Client: The target is a putative transcriptional regulator from Fervidobacterium.

Target sequence: MRRKCACQHRGEGHHGPHICEQIGFSVGDYLTAVILKELSKKPMHGYELYDKISQAEYYPFKHDQSVIYSLLRKLNAHGLVSYSLQEGNGGLRKVYEITEEGLKYLEQLVEYISRLKQAFDLFLNA

Starting nanobody, numbered sequentially along the chain: EVQLVESGGGVVQPGGSLRLSCVASRIIDDIDLMAWYRQTPGNQRDWLATINWTGKSAYADSVKGRFTVSRDNAKNTVYLQMNSLRPEDTALYYCRDLFEQYWGQGTLVTVSS

Here is the predicted structure of the unmutated complex.
């Protein structure tokens, strides 16, 4: 059974995910942070986002397009990203944008990653 | 390397207003995602607000409606407009690029009668 964060009751989970309510930090959590970071810079459709992440030095893991789209759907369902329909090559395409709740969650992820970086530095030098 | 310099702090009476400025000295990189924090003695820094390149922003519940973050990209400057100030807003205020590890010295805001 995964250990829950102390803040898990009283409606905290109804306003989108909170990183303090998770046990561990997966590659999928990191991919969420990467997606939100890129969308914080500008809106993008899914292919642009996939291409950006594939070229990003700070995300050296392999992934396929379906993983990105599945995660975008999950993030949209939690209110962390939204999309609008715009005309593109071959018809209408979803253009994703980070929401205000997404910006809040991204700040939490950055703080969590900063703590992990500190821990990793200590581990490697211990 | 980005150097951030906060300014505009001071002493103000309850109900008053202040505007803080944060100037970035890094010329070749754009400021993408900027945030304001504050800290009282003995406590961790509290997040207040975030603003991205296009001006989309988010606020902590404790300041939403009273504080407004804005930016002037031509000047590499981010602002925090603080209205309806309360004694509990007394703190050292910091800005940062959210993805940077460095903190400046901050600017002190004191709200007292």

Consultant: All structures and effects here are computed, with outcomes taken from interface scores rather than experiments.

Client: What does Ser57Glu/Phe99Tyr do to the nanobody?

Consultant: It is predicted to bind far more weakly than the starting design, our reference. In the reference, CDR3's Phe99 rests against target Lys37 and Val110, while CDR2's Ser57 only grazes target Glu100 and Leu103. The variant has no reliable pose, so neither mutation can be singled out.

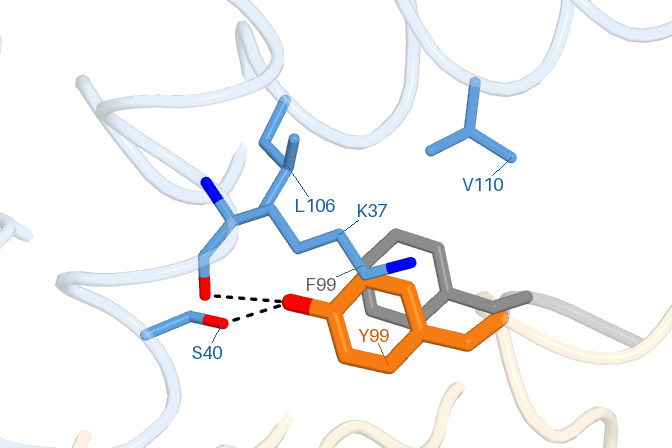
Phe99Tyr, with the old side chain gray, the new one orange, and target Lys37, Ser40, Leu106 and Val110 blue. Here and below, any dashes link polar atoms that lie close in one sampled model; the description keeps to bonds found in a majority of the models.

Client: And Thr50Trp/Ser57Lys?

Consultant: Predicted affinity is much lower. Both original CDR2 residues are small and just brush target Leu103. Larger ones may crowd that surface, but the variant cannot be placed with confidence.

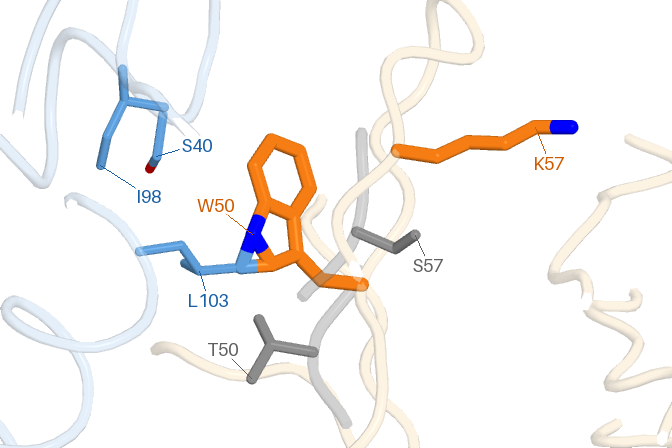
Thr50Trp/Ser57Lys with target Ser40, Ile98 and Leu103.

Client: How does Lys56Arg/Phe99Leu fare?

Consultant: The modelled interface deteriorates. In CDR2, Arg56 keeps lysine's salt bridge to target Glu97 and hydrogen-bonds to the target's Ile98 backbone. Leu99 still meets target Lys37 but loses Val110, and that lost hydrophobic packing may be the cost.

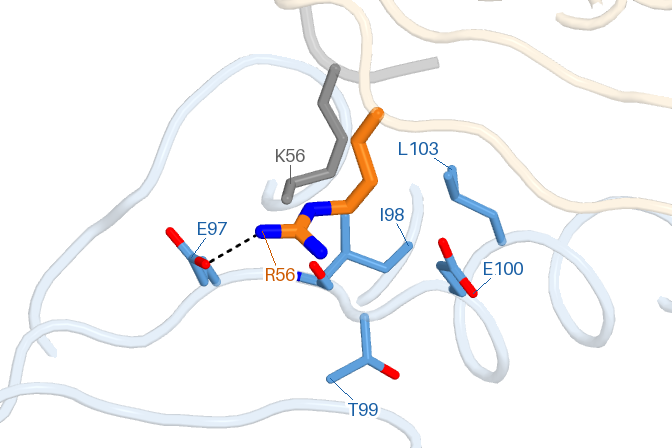
Lys56Arg with target Glu97, Ile98, Thr99 and Leu103.

Client: What about Leu98Lys alone?

Consultant: It is far inferior by the score, with no dependable pose. CDR3's Leu98 lies against Glu107 and Val110 on a target helix. Despite the nearby glutamate, lysine may pay too much to bury its charge there.

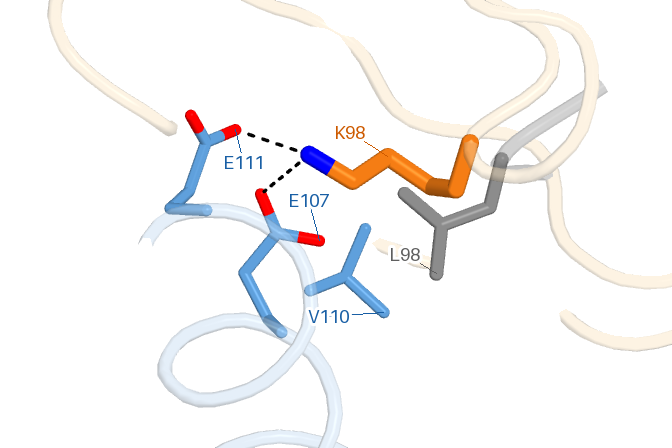
Leu98Lys with target Glu107, Val110 and Glu111.

Client: What happens with Leu33Val/Ser57Gln?

Consultant: Predicted affinity is about the same, so the reference stays. In CDR1, the shorter Val33 keeps target Ser40 but loses Leu106, which binder Leu98 picks up. Gln57 stays as peripheral as serine. Binder Lys64 gains a salt bridge to target Glu100, while binder Tyr37 loses its hydrogen bond to target Glu107, so the changes may cancel.

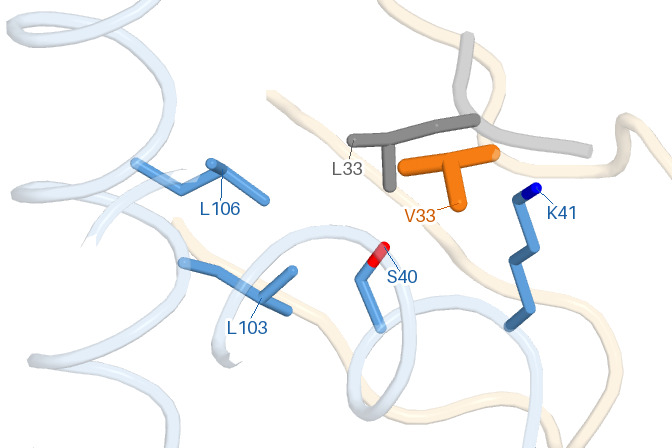
Leu33Val with target Ser40 and Leu106.

Client: And Leu33Arg/Tyr59His?

Consultant: This pair is predicted to bind much more weakly, and its placement is uncertain. Arginine would bring charge to where Leu33 meets the target's nonpolar Leu106. CDR2's Tyr59 only skims target Lys104, though its replacement could also matter.

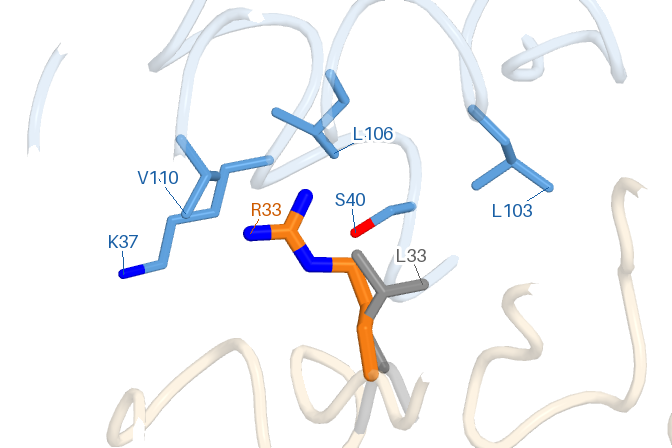
Leu33Arg overlaid on the reference pose, with target Ser40, Leu103 and Leu106.

Client: What does the round with Leu33Met/Ala58Tyr show?

Consultant: Predicted affinity is far lower. CDR2's small Ala58 nestles against target Glu100 and Leu103, where a tyrosine ring may not fit. No trustworthy pose confirms that, and methionine may contribute.

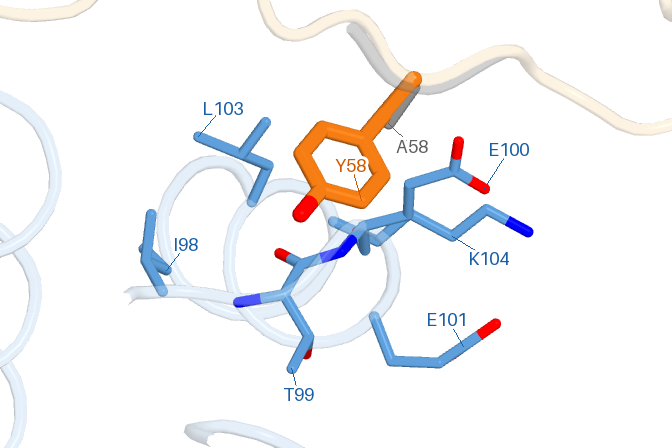
Ala58Tyr overlaid on the reference pose, with target Glu100, Leu103 and Lys104.

Client: How about Ser57Ala/Phe99Leu?

Consultant: It is inferior by the score. Ala57 remains marginal, Leu99 again loses target Val110, and binder Ala58 slips off target Leu103. Both Phe99Leu rounds suggest that the ring's reach matters, though neither isolates it.

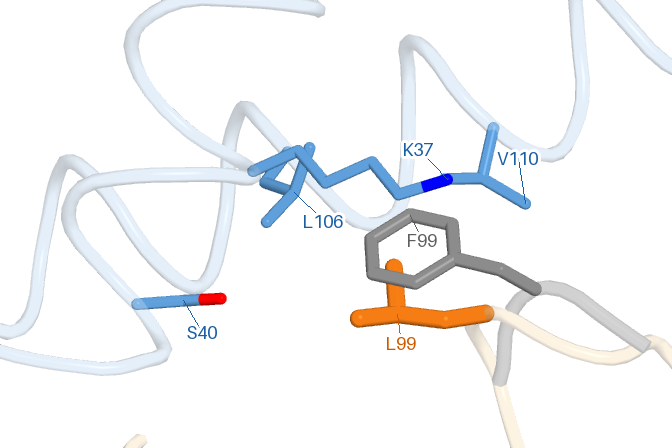
Phe99Leu with target Lys37 and Val110.

Client: And Thr54Leu?

Consultant: The modelled interface improves, and this becomes the reference. CDR2's Thr54 hardly reaches target Lys41, whereas Leu54 settles against Lys42 in a target loop, plausibly using the hydrocarbon part of that lysine. Binder Lys64 also gains a salt bridge to target Glu100.

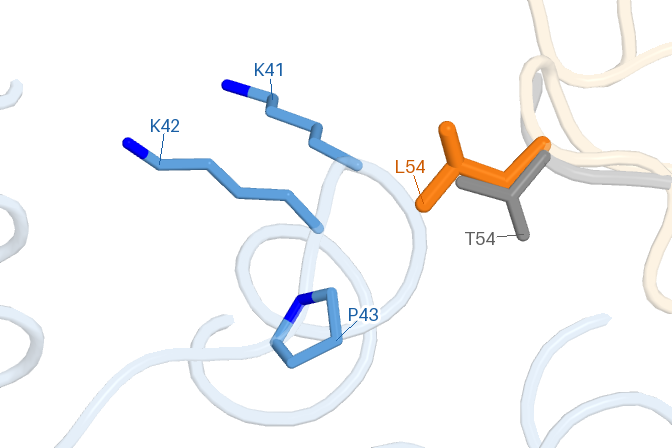
Thr54Leu with target Lys41, Lys42 and Pro43.

Client: What does Ile31Leu do?

Consultant: It is about level by the score and is not kept. CDR1's Ile31 leans on target Lys41, while Leu31 makes no lasting contact, so that interaction seems dispensable.

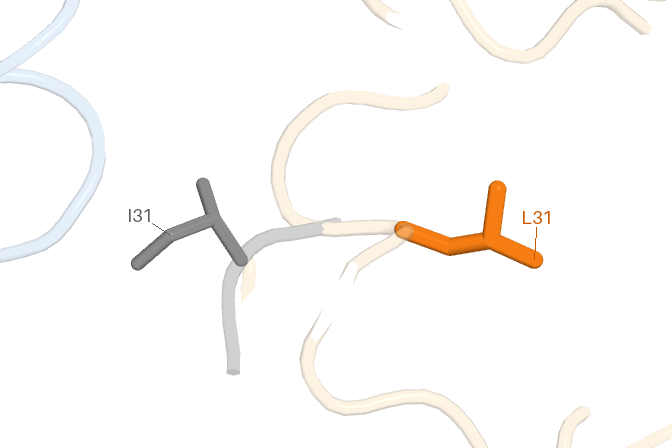
Ile31Leu, with the old binder overlaid on the new pose and no target residue near enough to draw.

Client: And Ser57Gln/Leu98Arg?

Consultant: The variant is predicted to bind far more weakly, and it has no reliable pose. Gln57 is tolerated in an earlier pair, so suspicion falls on Arg98, which, like lysine, puts a long, charged side chain in leucine's place.

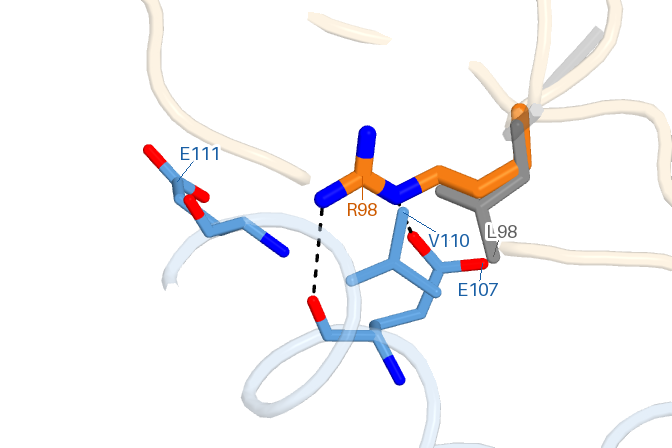
Leu98Arg with target Glu107, Val110 and Glu111.

Client: What about Ser57Tyr?

Consultant: Predicted affinity is lower. Tyrosine, like serine, only grazes target Glu100 and Leu103, so the contacts don't explain the loss.

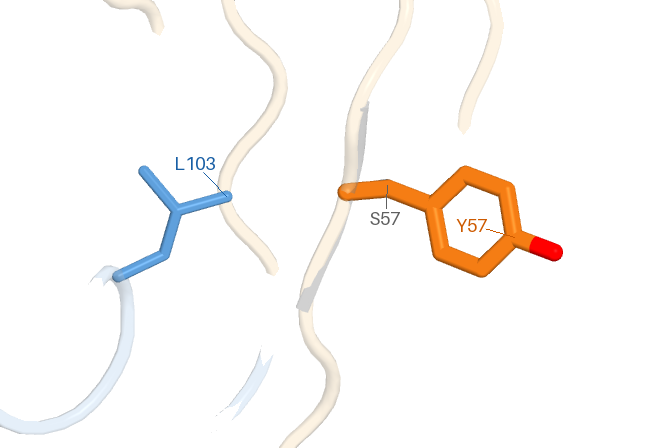
Ser57Tyr with target Leu103.

Client: And Ser57Glu by itself?

Consultant: It too is inferior by the score, with the same faint contacts. Repulsion from target Glu100 is conceivable, but would not account for tyrosine's result, so the cause remains open.

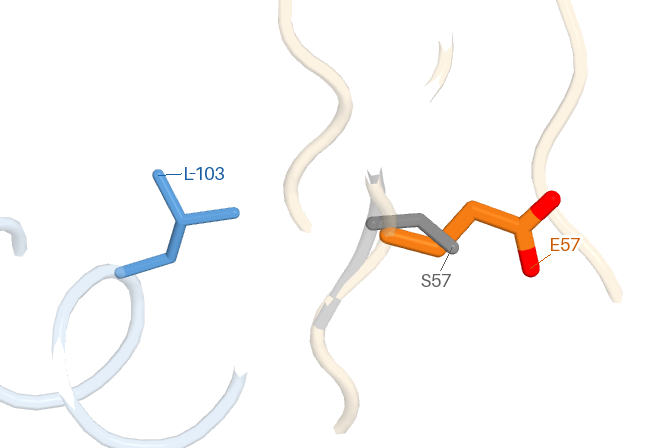
Ser57Glu with target Leu103.

Client: How does Ala58Pro/Gln101His fare?

Consultant: Predicted affinity is much lower, and no convincing pose emerges. Proline may distort the backbone beside target Glu100 and Leu103, and histidine may not reproduce the hydrogen bond from CDR3's Gln101 to target Ser114. Either could be responsible.

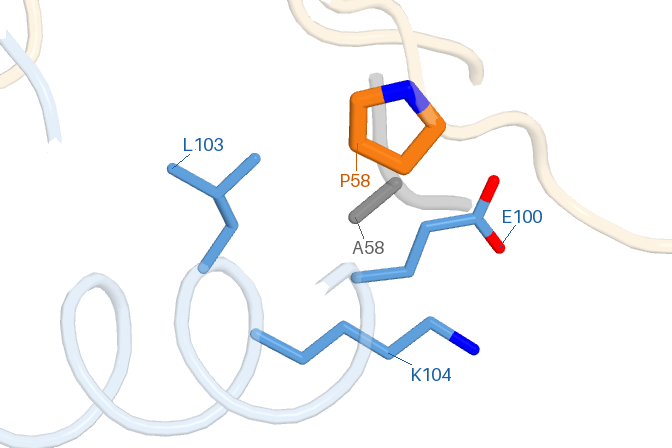
Ala58Pro with target Glu100, Leu103 and Lys104.

Client: What happens with Asp32Glu/Arg96Lys?

Consultant: It is predicted to bind more tightly, and both mutations join Leu54 in the reference. CDR1's longer Glu32 just reaches target Lys41, where aspartate has no steady contact. CDR3's Lys96 retains arginine's salt bridge to target Glu111, and binder Gln101 gains a hydrogen bond to that glutamate as binder Tyr37 loses its own. Binder Ala58 also leaves target Leu103. The credit cannot be divided between the mutations.

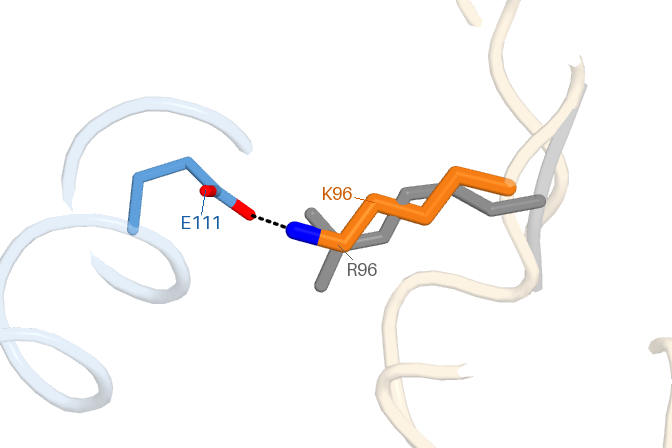
Arg96Lys with target Glu111.

Client: And Leu98Phe?

Consultant: The modelled interface deteriorates sharply. Leu98 now rests on target Glu107, and the ring extends to Leu106 and Val110 as well. But the binder loses Lys96's salt bridge to target Glu111, Tyr37's hydrogen bond to target Glu107 and Leu33's packing on target Leu106. The extra bulk appears to displace its neighbours.

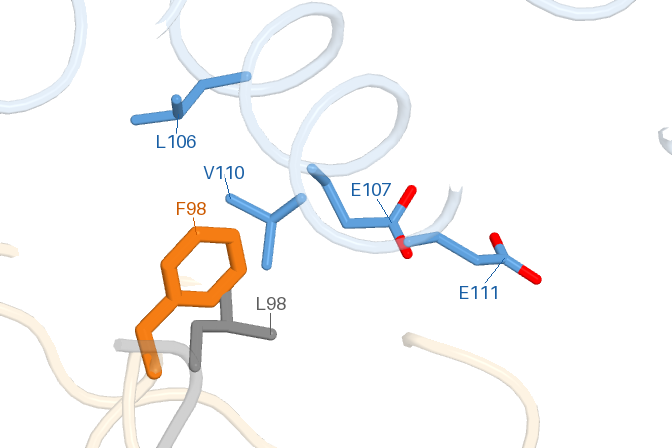
Leu98Phe with target Leu106, Glu107, Val110 and Glu111.

Client: What about Leu33Gly/Phe99Tyr?

Consultant: By the score it is far inferior, and it cannot be placed reliably. In the reference, Leu33 and Phe99 both cover target Leu106. Removing one side chain and adding a polar hydroxyl to the other probably disrupts that hydrophobic cluster.

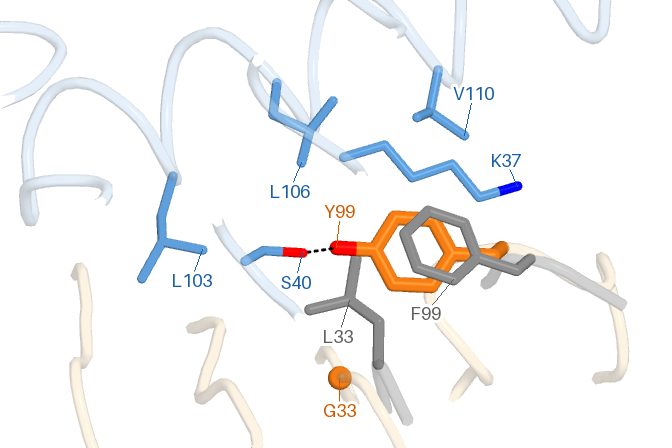
Leu33Gly/Phe99Tyr with target Lys37, Leu106 and Val110.

Client: And Leu33Met/Phe99Tyr?

Consultant: This also is predicted to bind much more weakly. Met33 keeps target Leu106 and adds Leu103, while Tyr99 keeps target Lys37 and Val110 but loses Leu106. New contacts from binder Asn52 to target Ser40 and binder Gln101 to target Ser114 do not compensate. The hydroxyl may suit this patch poorly, but neither mutation appears alone.

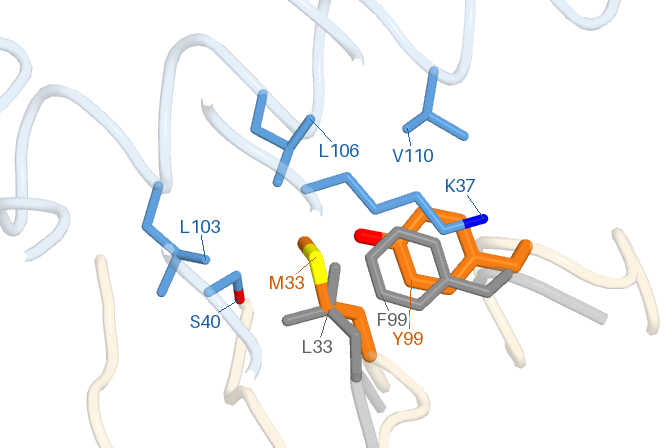
Leu33Met/Phe99Tyr with target Lys37, Leu103, Leu106 and Val110.

Client: What does Trp53Ile/Glu100Arg do?

Consultant: Predicted affinity is higher, making this the reference. CDR2's Trp53 has no stable contact, whereas the compact Ile53 lies against target Lys41. Binder Gln101 also gains packing on target Ser114. The binder's position 100, in CDR3, has no steady contact before or after, but its charge reversal could act indirectly, so isoleucine cannot take sole credit.

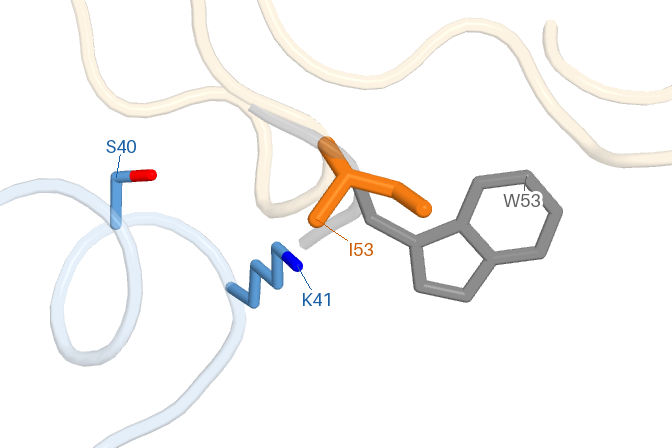
Trp53Ile with target Ser40 and Lys41.

Client: Which design is best overall?

Consultant: The one carrying Asp32Glu/Trp53Ile/Thr54Leu/Arg96Lys/Glu100Arg. It has a confidently modelled interface and is predicted to bind far more tightly than the start.

Its sequence: EVQLVESGGGVVQPGGSLRLSCVASRIIDDIELMAWYRQTPGNQRDWLATINILGKSAYADSVKGRFTVSRDNAKNTVYLQMNSLRPEDTALYYCKDLFRQYWGQGTLVTVSS

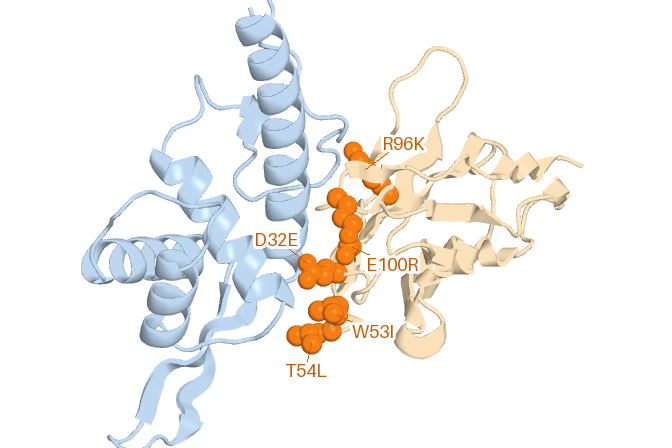
The whole final complex, with the target pale blue, the binder pale orange and the mutated side chains as orange spheres.

Client: What does this target want from a binder?

Consultant: The predictions favor a closely fitted nonpolar centre: binder Leu33 on target Leu106, Phe99 on target Lys37, Leu106 and Val110, Leu98 on target Glu107, and framework Trp47 on target Lys104 and Glu107. Beside it, binder Lys56 lies along target Ile98, Thr99 and Leu103. Near target Lys41 and Lys42, they favor aliphatic side chains at binder positions 53 and 54, plus Glu32, though only Leu54 is assessed alone and its contact does not persist in the final model.

Polar partners surround that centre. Binder Lys96 and Lys64 form salt bridges with target Glu111 and Glu100, and binder Asp46 and Asp61 with target Arg10 and Lys104. Hydrogen bonds run from binder Tyr37 to target Glu107, Asn52 to the target's Ser40 backbone, and Gln101 to target Glu111 and Ser114.

On the binder, the predictions argue against positive charge or phenylalanine at 98, and tyrosine or glutamate at 57. More tentatively, because the evidence comes from paired mutations, they favor keeping Phe99, small residues at 50 and 58, and leucine or valine at 33.